Side chains at the interface of a minibinder and a bacterial acyl-CoA thioester hydrolase

The starting design is a 77-residue minibinder modelled against a bacterial acyl-CoA thioester hydrolase. All structures and outcomes described here are computed predictions, and none has been tested by experiment.

Target sequence: MKAKALLSATTELEVQFFDVDSMRVVWHGNYVKYLEVARCELLKLFDYNYLQMEASGYMWPIVDMRIKYVASAKLSEWITIEASLVEYQTRIKIDYIVRDKTTQKILTKAHTIQVAVEMSTGEMSFNTPQCLLDKLAPFLDKE

Starting design: GRREALLAMLREARAVARAALPRLEFRMRWFRRKGELLVEIDLDYRDADGRRQRRTFRSPAEPSDIGLIDDVFRFEN

Here is the predicted structure of the unmutated complex.
């Protein structure tokens, strides 16, 4: 439950022309896309990306997202996004750190919280479904 | 309808956030109040005068609207 990550994934990408505004800096909405890419890489580590979620009978909408922008990323800069799974027992909470790849300066910090919604009823689960806990089990002994 | 009102709210929040970069704190939450599902967006930023500003936008929403919300924040809509 506490801040220590169970596991993490890091994604690298180069800021593209279509990511930036007329000032050649990344428009803030595209950070949501960057976070999604990193989240997908994290979810792949335990085989529970969006197709597996759907197959399990659950949607996992984001119910809380916080992004603190500290500094801009510019066209052609390389950034890293580290996504860390920090809560999993009642909800999925992922912490994110976006850094300039070269300087290692933090550009953005964020989190997302997702909750399980049963597709057949539309009802939110109070606890993480067992199907996810089973997929995480191999990692839980690594403390 | 609800979807149109949600889109209008999301686009307004996006415009404010765009003008506020790079010193912006953005939060989006979904919550239920008296049976109604709502989405809330909070923006904490500094205006042109350097003063701290906070804007809050709120709209009724349904779980099926999640893709729409994601699309608007990525300029996909």

The binder lays its first strand alongside a strand of the target. Binder Leu24, Phe26, Met28 and Trp30 form backbone hydrogen bonds with target Tyr69, Ile67, Met65 and Val63, respectively. Salt bridges accompany this pairing, joining binder Glu25 to target Arg66 and binder Arg27 to target Asp64.

Nearby, the binder's first helix rests against target Trp27 and His28, and the following loop sets Leu21 against target His28 and Tyr69. From the binder's second helix, Arg74 reaches a target helix bearing Val32, Lys33 and Glu36.

Each candidate is made from, and compared with, the working design, meaning the best so far. All mutations are in the binder, and residues belong to the binder unless marked as the target's.

1. The first candidate combines R23E, E25D and R29Y. Loop residue Arg23 grazes target Tyr69, while on the first strand Glu25 pairs with target Arg66 and Arg29 lies against target Asp64. The combination is predicted to boost binding greatly and becomes the working design. Asp25 keeps the salt bridge and also meets target Lys68, Glu23 and Tyr29 retain their predecessors' contacts, and Phe26 and Phe73 gain contact with target His28. Less positive charge may suit a target strand carrying arginine and lysine, but no single mutation can be credited.

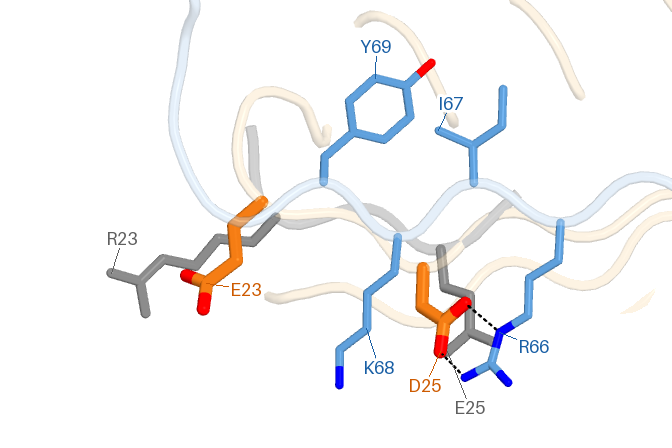
E25D and R23E beside target Arg66, Ile67, Lys68 and Tyr69, with old side chains in gray, new ones in orange and target residues in blue. Only one of the repeated predictions is pictured each time, with dashes for its possible hydrogen bonds; the text goes by what most predictions agree on, which may be fewer bonds.

2. L24V shortens a first-strand residue that both hydrogen bonds to the backbone of target Tyr69 and leans against that residue. This candidate is predicted to bind far worse. Valine preserves both interactions, so the contacts alone do not explain the loss. Its shorter side chain, branched next to the backbone, may fit the space less well.

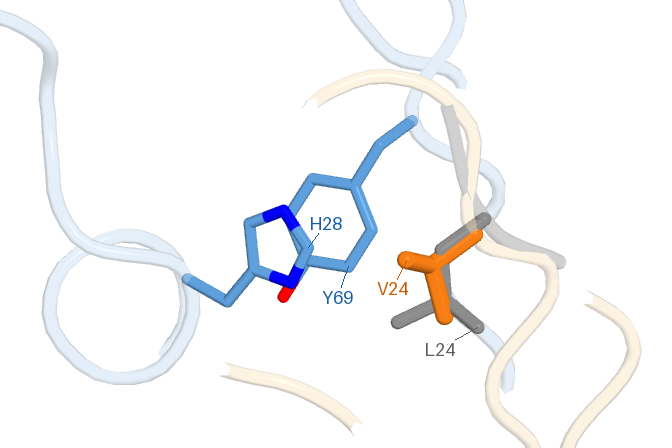
L24V with target His28 and Tyr69.

3. E76S removes a negative charge from the binder's tail, where Glu76 has no lasting contact with the target. The mutation is predicted to diminish binding. Ser76 now touches target Trp27, but Phe26 and Phe73 both lose target His28. The new contact may come at the price of a shift in nearby packing.

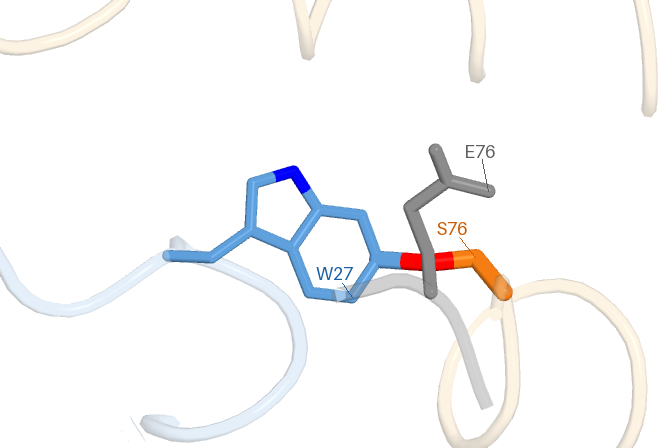
E76S with target Trp27.

4. R27Y replaces the first-strand arginine that forms a salt bridge with target Asp64 and lies along target Arg66. The predicted effect on binding is damaging. Tyr27 hydrogen bonds to target Asp64 and contacts target Met65 and Arg66, while Phe26 loses target His28. A neutral hydrogen bond is probably an incomplete substitute for the charge pair.

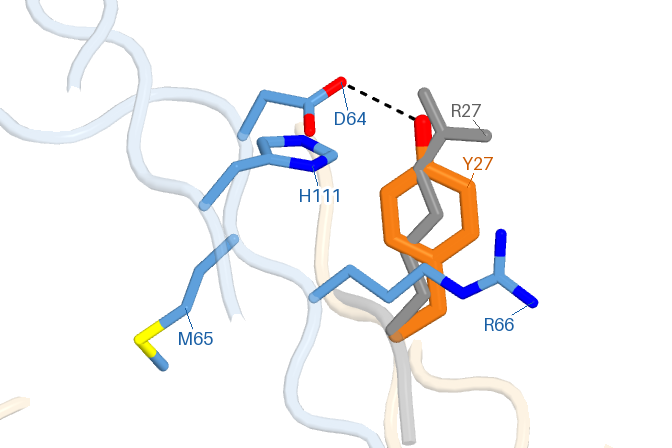
R27Y among target Asp64, Met65, Arg66 and His111.

5. L21R, Y29N and N77V come together. In the working design, loop residue Leu21 sits against target Trp27 and Tyr69, Tyr29 meets target Asp64, and terminal Asn77 has no regular partner. Predicted binding falls sharply. Arg21 trades its aromatic neighbours for a salt bridge with target Asp21, Asn29 still meets target Asp64, and Val77 stays unengaged. Contacts around target His28 rearrange, and Asp25 loses target Lys68. Losing leucine's nonpolar packing is a plausible cause, though this candidate cannot separate the three mutations.

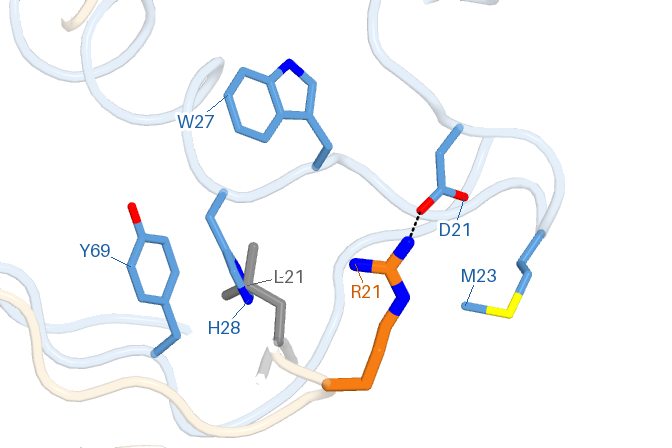
L21R with target Asp21, Met23, Trp27, His28 and Tyr69.

6. R74F puts an aromatic ring on the second helix, where Arg74 lies against target Lys33 and pairs with target Glu36. It is predicted to be advantageous for binding and is carried forward. Phe74 covers target Gly29 and Val32 and makes a backbone hydrogen bond with target Trp27. Phe75 also gains target Gly29, although Phe26 and Phe73 draw back from target His28. Glycine leaves room on a helix surface and valine offers a nonpolar wall, so a flat ring may gain more here than the salt bridge provided.

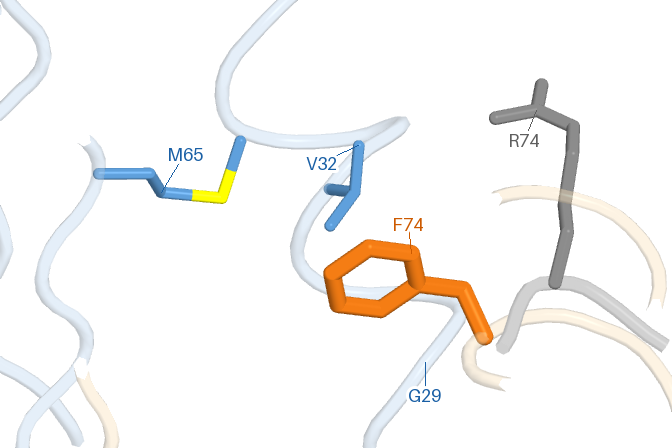
R74F with target Gly29, Val32 and Met65, the old binder superimposed on the new pose.

7. L24I exchanges the leucine beside target Tyr69 for its isomer. The swap is predicted to diminish binding severely. Ile24 keeps both the backbone hydrogen bond and the packing, and Phe74 even gains target Met65, so no lost contact accounts for the result. Isoleucine and valine both branch at the beta carbon, which suggests that this position depends on leucine's shape as well as its hydrophobicity.

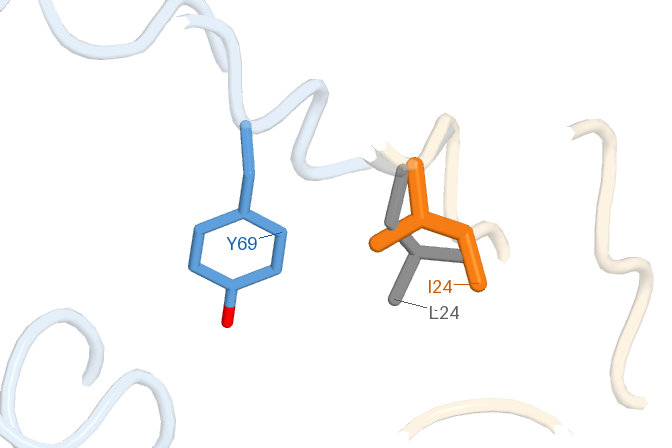
L24I with target Tyr69.

8. F26W enlarges the first-strand residue that rests on target Ile67 and pairs with its backbone. Binding is predicted to be much worse. Trp26 keeps those interactions, reaches target Val32 and Met65, and contacts and hydrogen bonds to target Tyr69. However, Leu21 loses target His28 and Tyr69, and Phe74 loses its hydrogen bond with target Trp27. The larger ring appears to win its contacts by displacing its neighbours.

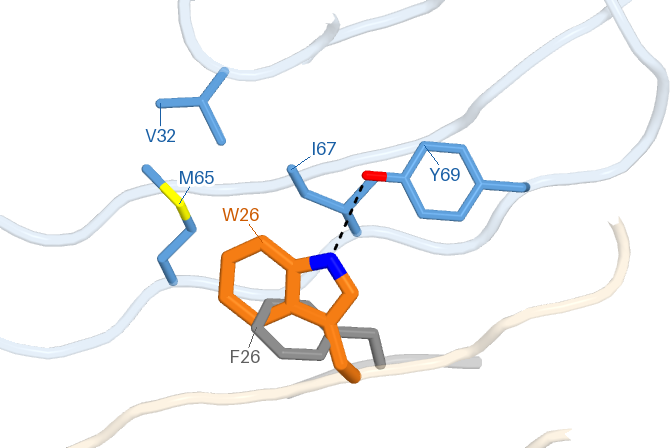
F26W among target Val32, Met65, Ile67 and Tyr69.

9. L21P alters the loop leucine that now nestles against target His28 and Tyr69. This candidate is predicted to bind worse. Pro21 only brushes target His28, which Pro22 and Leu24 engage instead, and Phe75 loses target Gly29. Proline probably lacks the reach to cover both target rings, and it also restricts the loop's backbone.

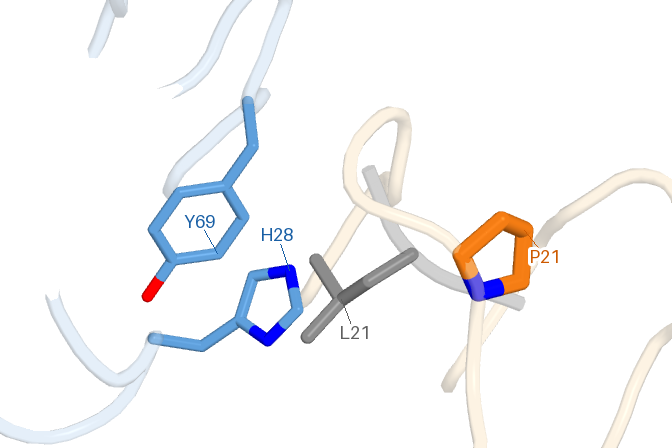
L21P with target His28 and Tyr69.

10. L21D places a short, acidic side chain at the same site beside target His28 and Tyr69. It is predicted to be highly damaging to binding. Asp21 keeps only a faint contact with target His28, Leu24 moves against that histidine, and Phe75 again loses target Gly29. Taken with the proline and arginine variants, this suggests that the site needs a sizeable nonpolar side chain.

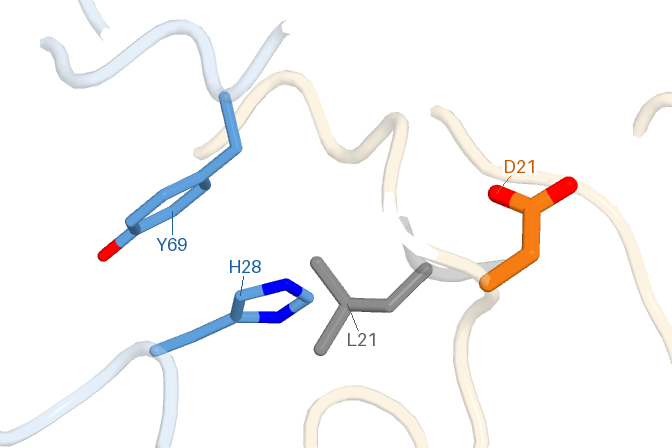
L21D with target His28 and Tyr69.

11. Y29R, W30F and S59Q change two strands at once. Tyr29 contacts target Asp64, Trp30 lies on target Val63 and pairs with its backbone, and third-strand Ser59 has no consistent target contact. The set is predicted to be tolerated, with binding about the same, and the working design is retained. Arg29 and Phe30 keep the old contacts, and Gln59 adds none. Elsewhere, Arg18 gains target His28, and Phe74 gains target Met65 but loses its hydrogen bond. This end of the strand may rely mainly on its backbone, although opposing effects could cancel.

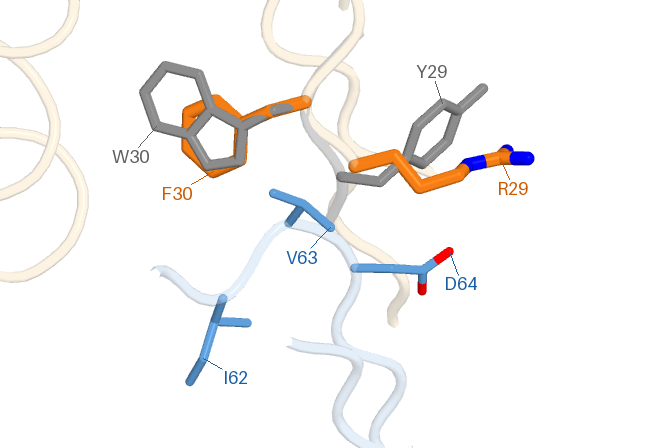
W30F and Y29R beside target Ile62, Val63 and Asp64.

12. F75W enlarges the second-helix ring that lies over target Gly29 and Lys33. A large drop in binding is predicted. Trp75 stays on target Gly29 but loses target Lys33. Lysine's long hydrocarbon stem is a useful packing surface, and the bulkier indole may be unable to settle along it.

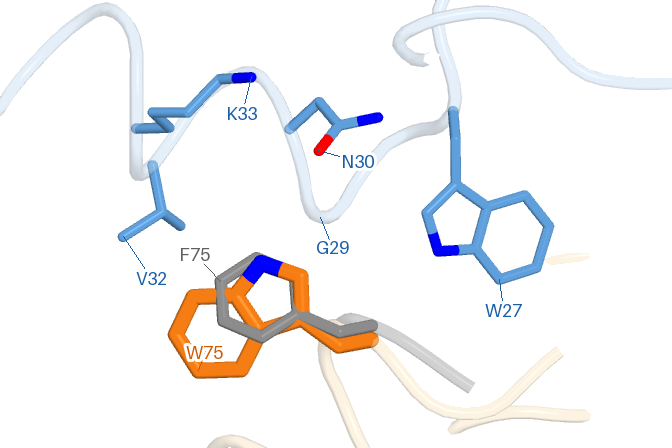
F75W with target Trp27, Gly29, Asn30, Val32 and Lys33.

13. P22M replaces a loop proline that skims the target from Tyr69 to Ser72. The change is predicted to diminish binding. Met22 finds no stable partner, Leu21 loses target His28 and Tyr69, and Phe75 loses target Gly29, while Leu24 gains target His28. Proline's rigidity probably helps hold Leu21 in place, showing how a residue with little contact of its own can matter.

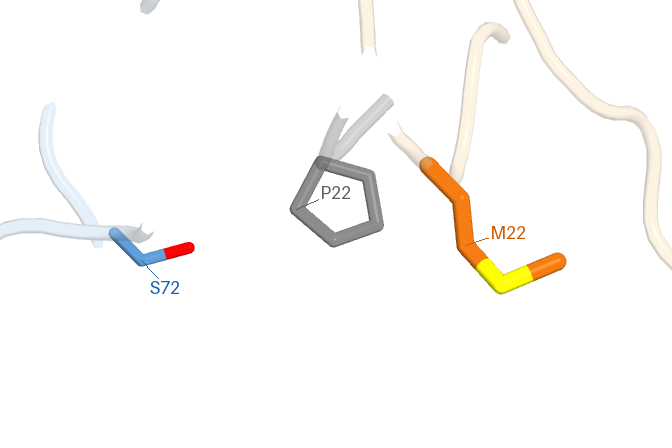
P22M with target Ser72.

14. F73L trims a second-helix residue that has only glancing contact with target His28. The candidate is predicted to bind better and becomes the working design. Leu73 is just as peripheral, but Phe74 gains target Met65, while Phe26 loses its packing with target Ile67 and Phe75 leaves target Gly29. These contacts give no clear explanation, though a smaller neighbour may let Phe74 seat more deeply.

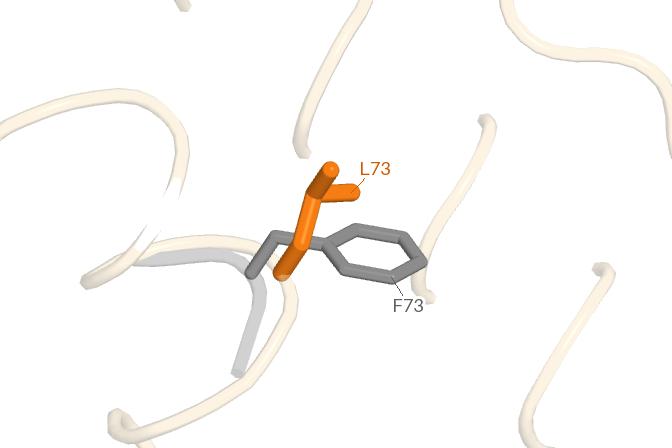
F73L, with no target residue near enough to be drawn.

15. E23K, F74N and F75D alter the loop and second helix together. Glu23 lightly touches target Tyr69 and Val70. Phe74 covers target Gly29, Val32 and Met65 and hydrogen bonds with target Trp27, while Phe75 lies along target Lys33. This candidate is predicted to bind far worse. The binder cannot be placed reliably, so its new contacts are unknown. Replacing two interface rings with small polar groups is a likely cause, but the charge reversal may contribute.

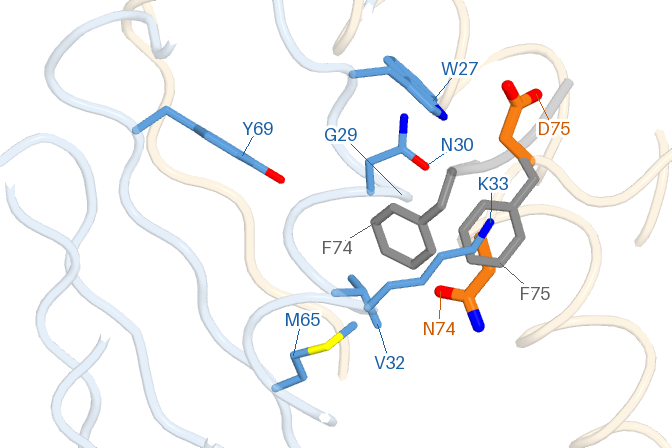
F74N and F75D with target Trp27, Gly29, Val32, Lys33 and Met65 among the residues drawn.

16. F74H substitutes a smaller, polar ring for the phenylalanine on target Gly29, Val32 and Met65. Predicted binding is greatly diminished. His74 contacts target Val32 and Lys33 but gives up the rest, including the backbone hydrogen bond with target Trp27, and Phe75 loses target Lys33. Aromatic character alone seems insufficient for this nonpolar patch.

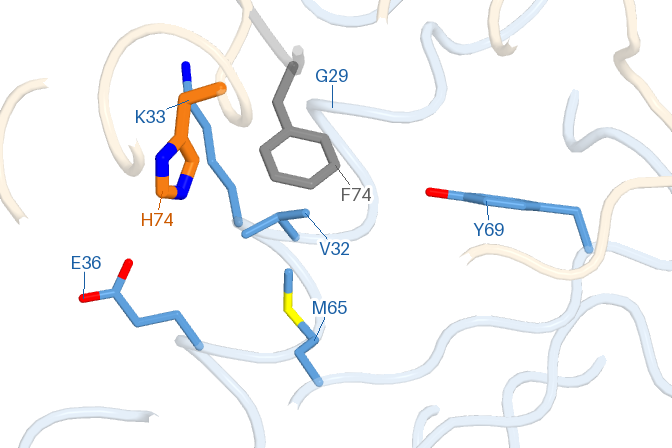
F74H with target Gly29, Val32, Lys33, Glu36, Met65 and Tyr69.

17. E23I makes a loop position hydrophobic where glutamate only grazes target Tyr69 and Val70. The mutation is predicted to be damaging to binding. Ile23 settles on target His28 and Tyr69, while Leu21 loses both and Leu24 loses its packing with the tyrosine. The isoleucine seems to compete for a surface that the two leucines fill better.

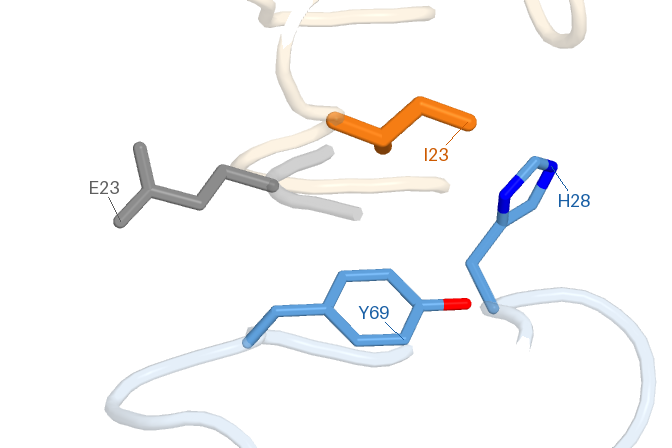
E23I with target His28 and Tyr69, the old binder superimposed on the new pose.

18. Y29I replaces the first-strand ring that lies against target Asp64. Binding is predicted to be essentially unchanged, and the working design keeps tyrosine. Ile29 makes only marginal contact with target Val63 and Asp64, which suggests that close packing at this position contributes little.

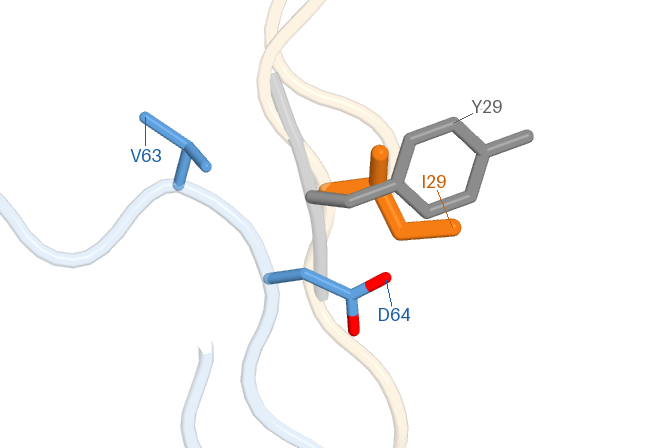
Y29I with target Val63 and Asp64.

19. F74A cuts the side chain spanning target Gly29, Val32 and Met65 down to a methyl group. The candidate is predicted to bind much worse. Ala74 scarcely reaches target Gly29 and Asn30, the hydrogen bond with target Trp27 disappears, and Phi75's neighbourly hold is not retained: Phe75 no longer contacts target Lys33. As with histidine, the result suggests that Phe74 both fills the patch and positions the next ring.

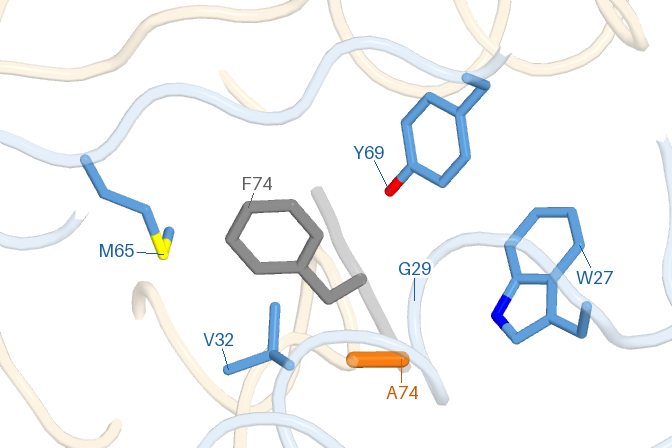
F74A with target Trp27, Gly29, Val32, Met65 and Tyr69.

The best design overall is candidate 14, which carries R23E, E25D, R29Y, F73L and R74F. It is predicted to bind far better than the starting design, and its interface is modelled with confidence.

Final design: GRREALLAMLREARAVARAALPELDFRMYWFRRKGELLVEIDLDYRDADGRRQRRTFRSPAEPSDIGLIDDVLFFEN

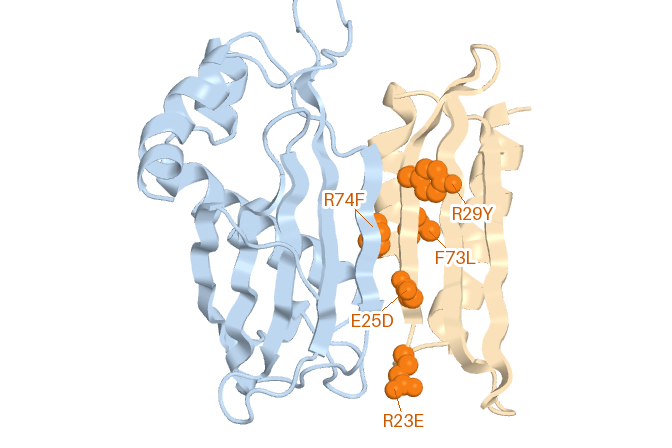
The final complex, with the target in pale blue, the binder in pale orange and side chains that differ from the start as orange spheres.

For this target, the predictions favor a binder strand whose residues 24, 26, 28 and 30 pair with the target backbone from Tyr69 to Val63. Charges along it should complement the target, with Asp25 near target Arg66 and Lys68, and Arg27 opposite target Asp64. Position 29 accepts varied side chains, and position 30 appears to allow either tryptophan or phenylalanine.

They also favor closely fitted nonpolar groups at two sites. At the first, Leu21 covers target His28 and Tyr69 and Leu24 joins it on the tyrosine, apparently helped by a rigid Pro22 and a Glu23 that stays at the margin. At the second, Phe74 covers target Gly29, Val32 and Met65, flanked by Phe75 on target Lys33 and by leucine in preference to phenylalanine at position 73.

The changes predicted to weaken binding mark what to avoid: charge or proline at 21, beta branching at 24, tryptophan at 26 or 75, loss of the charge pair at 27, and small or polar side chains at 74. Peripheral changes such as Ile23 and Ser76 also call for caution, because in these models a new contact can cost the binder packing it already has.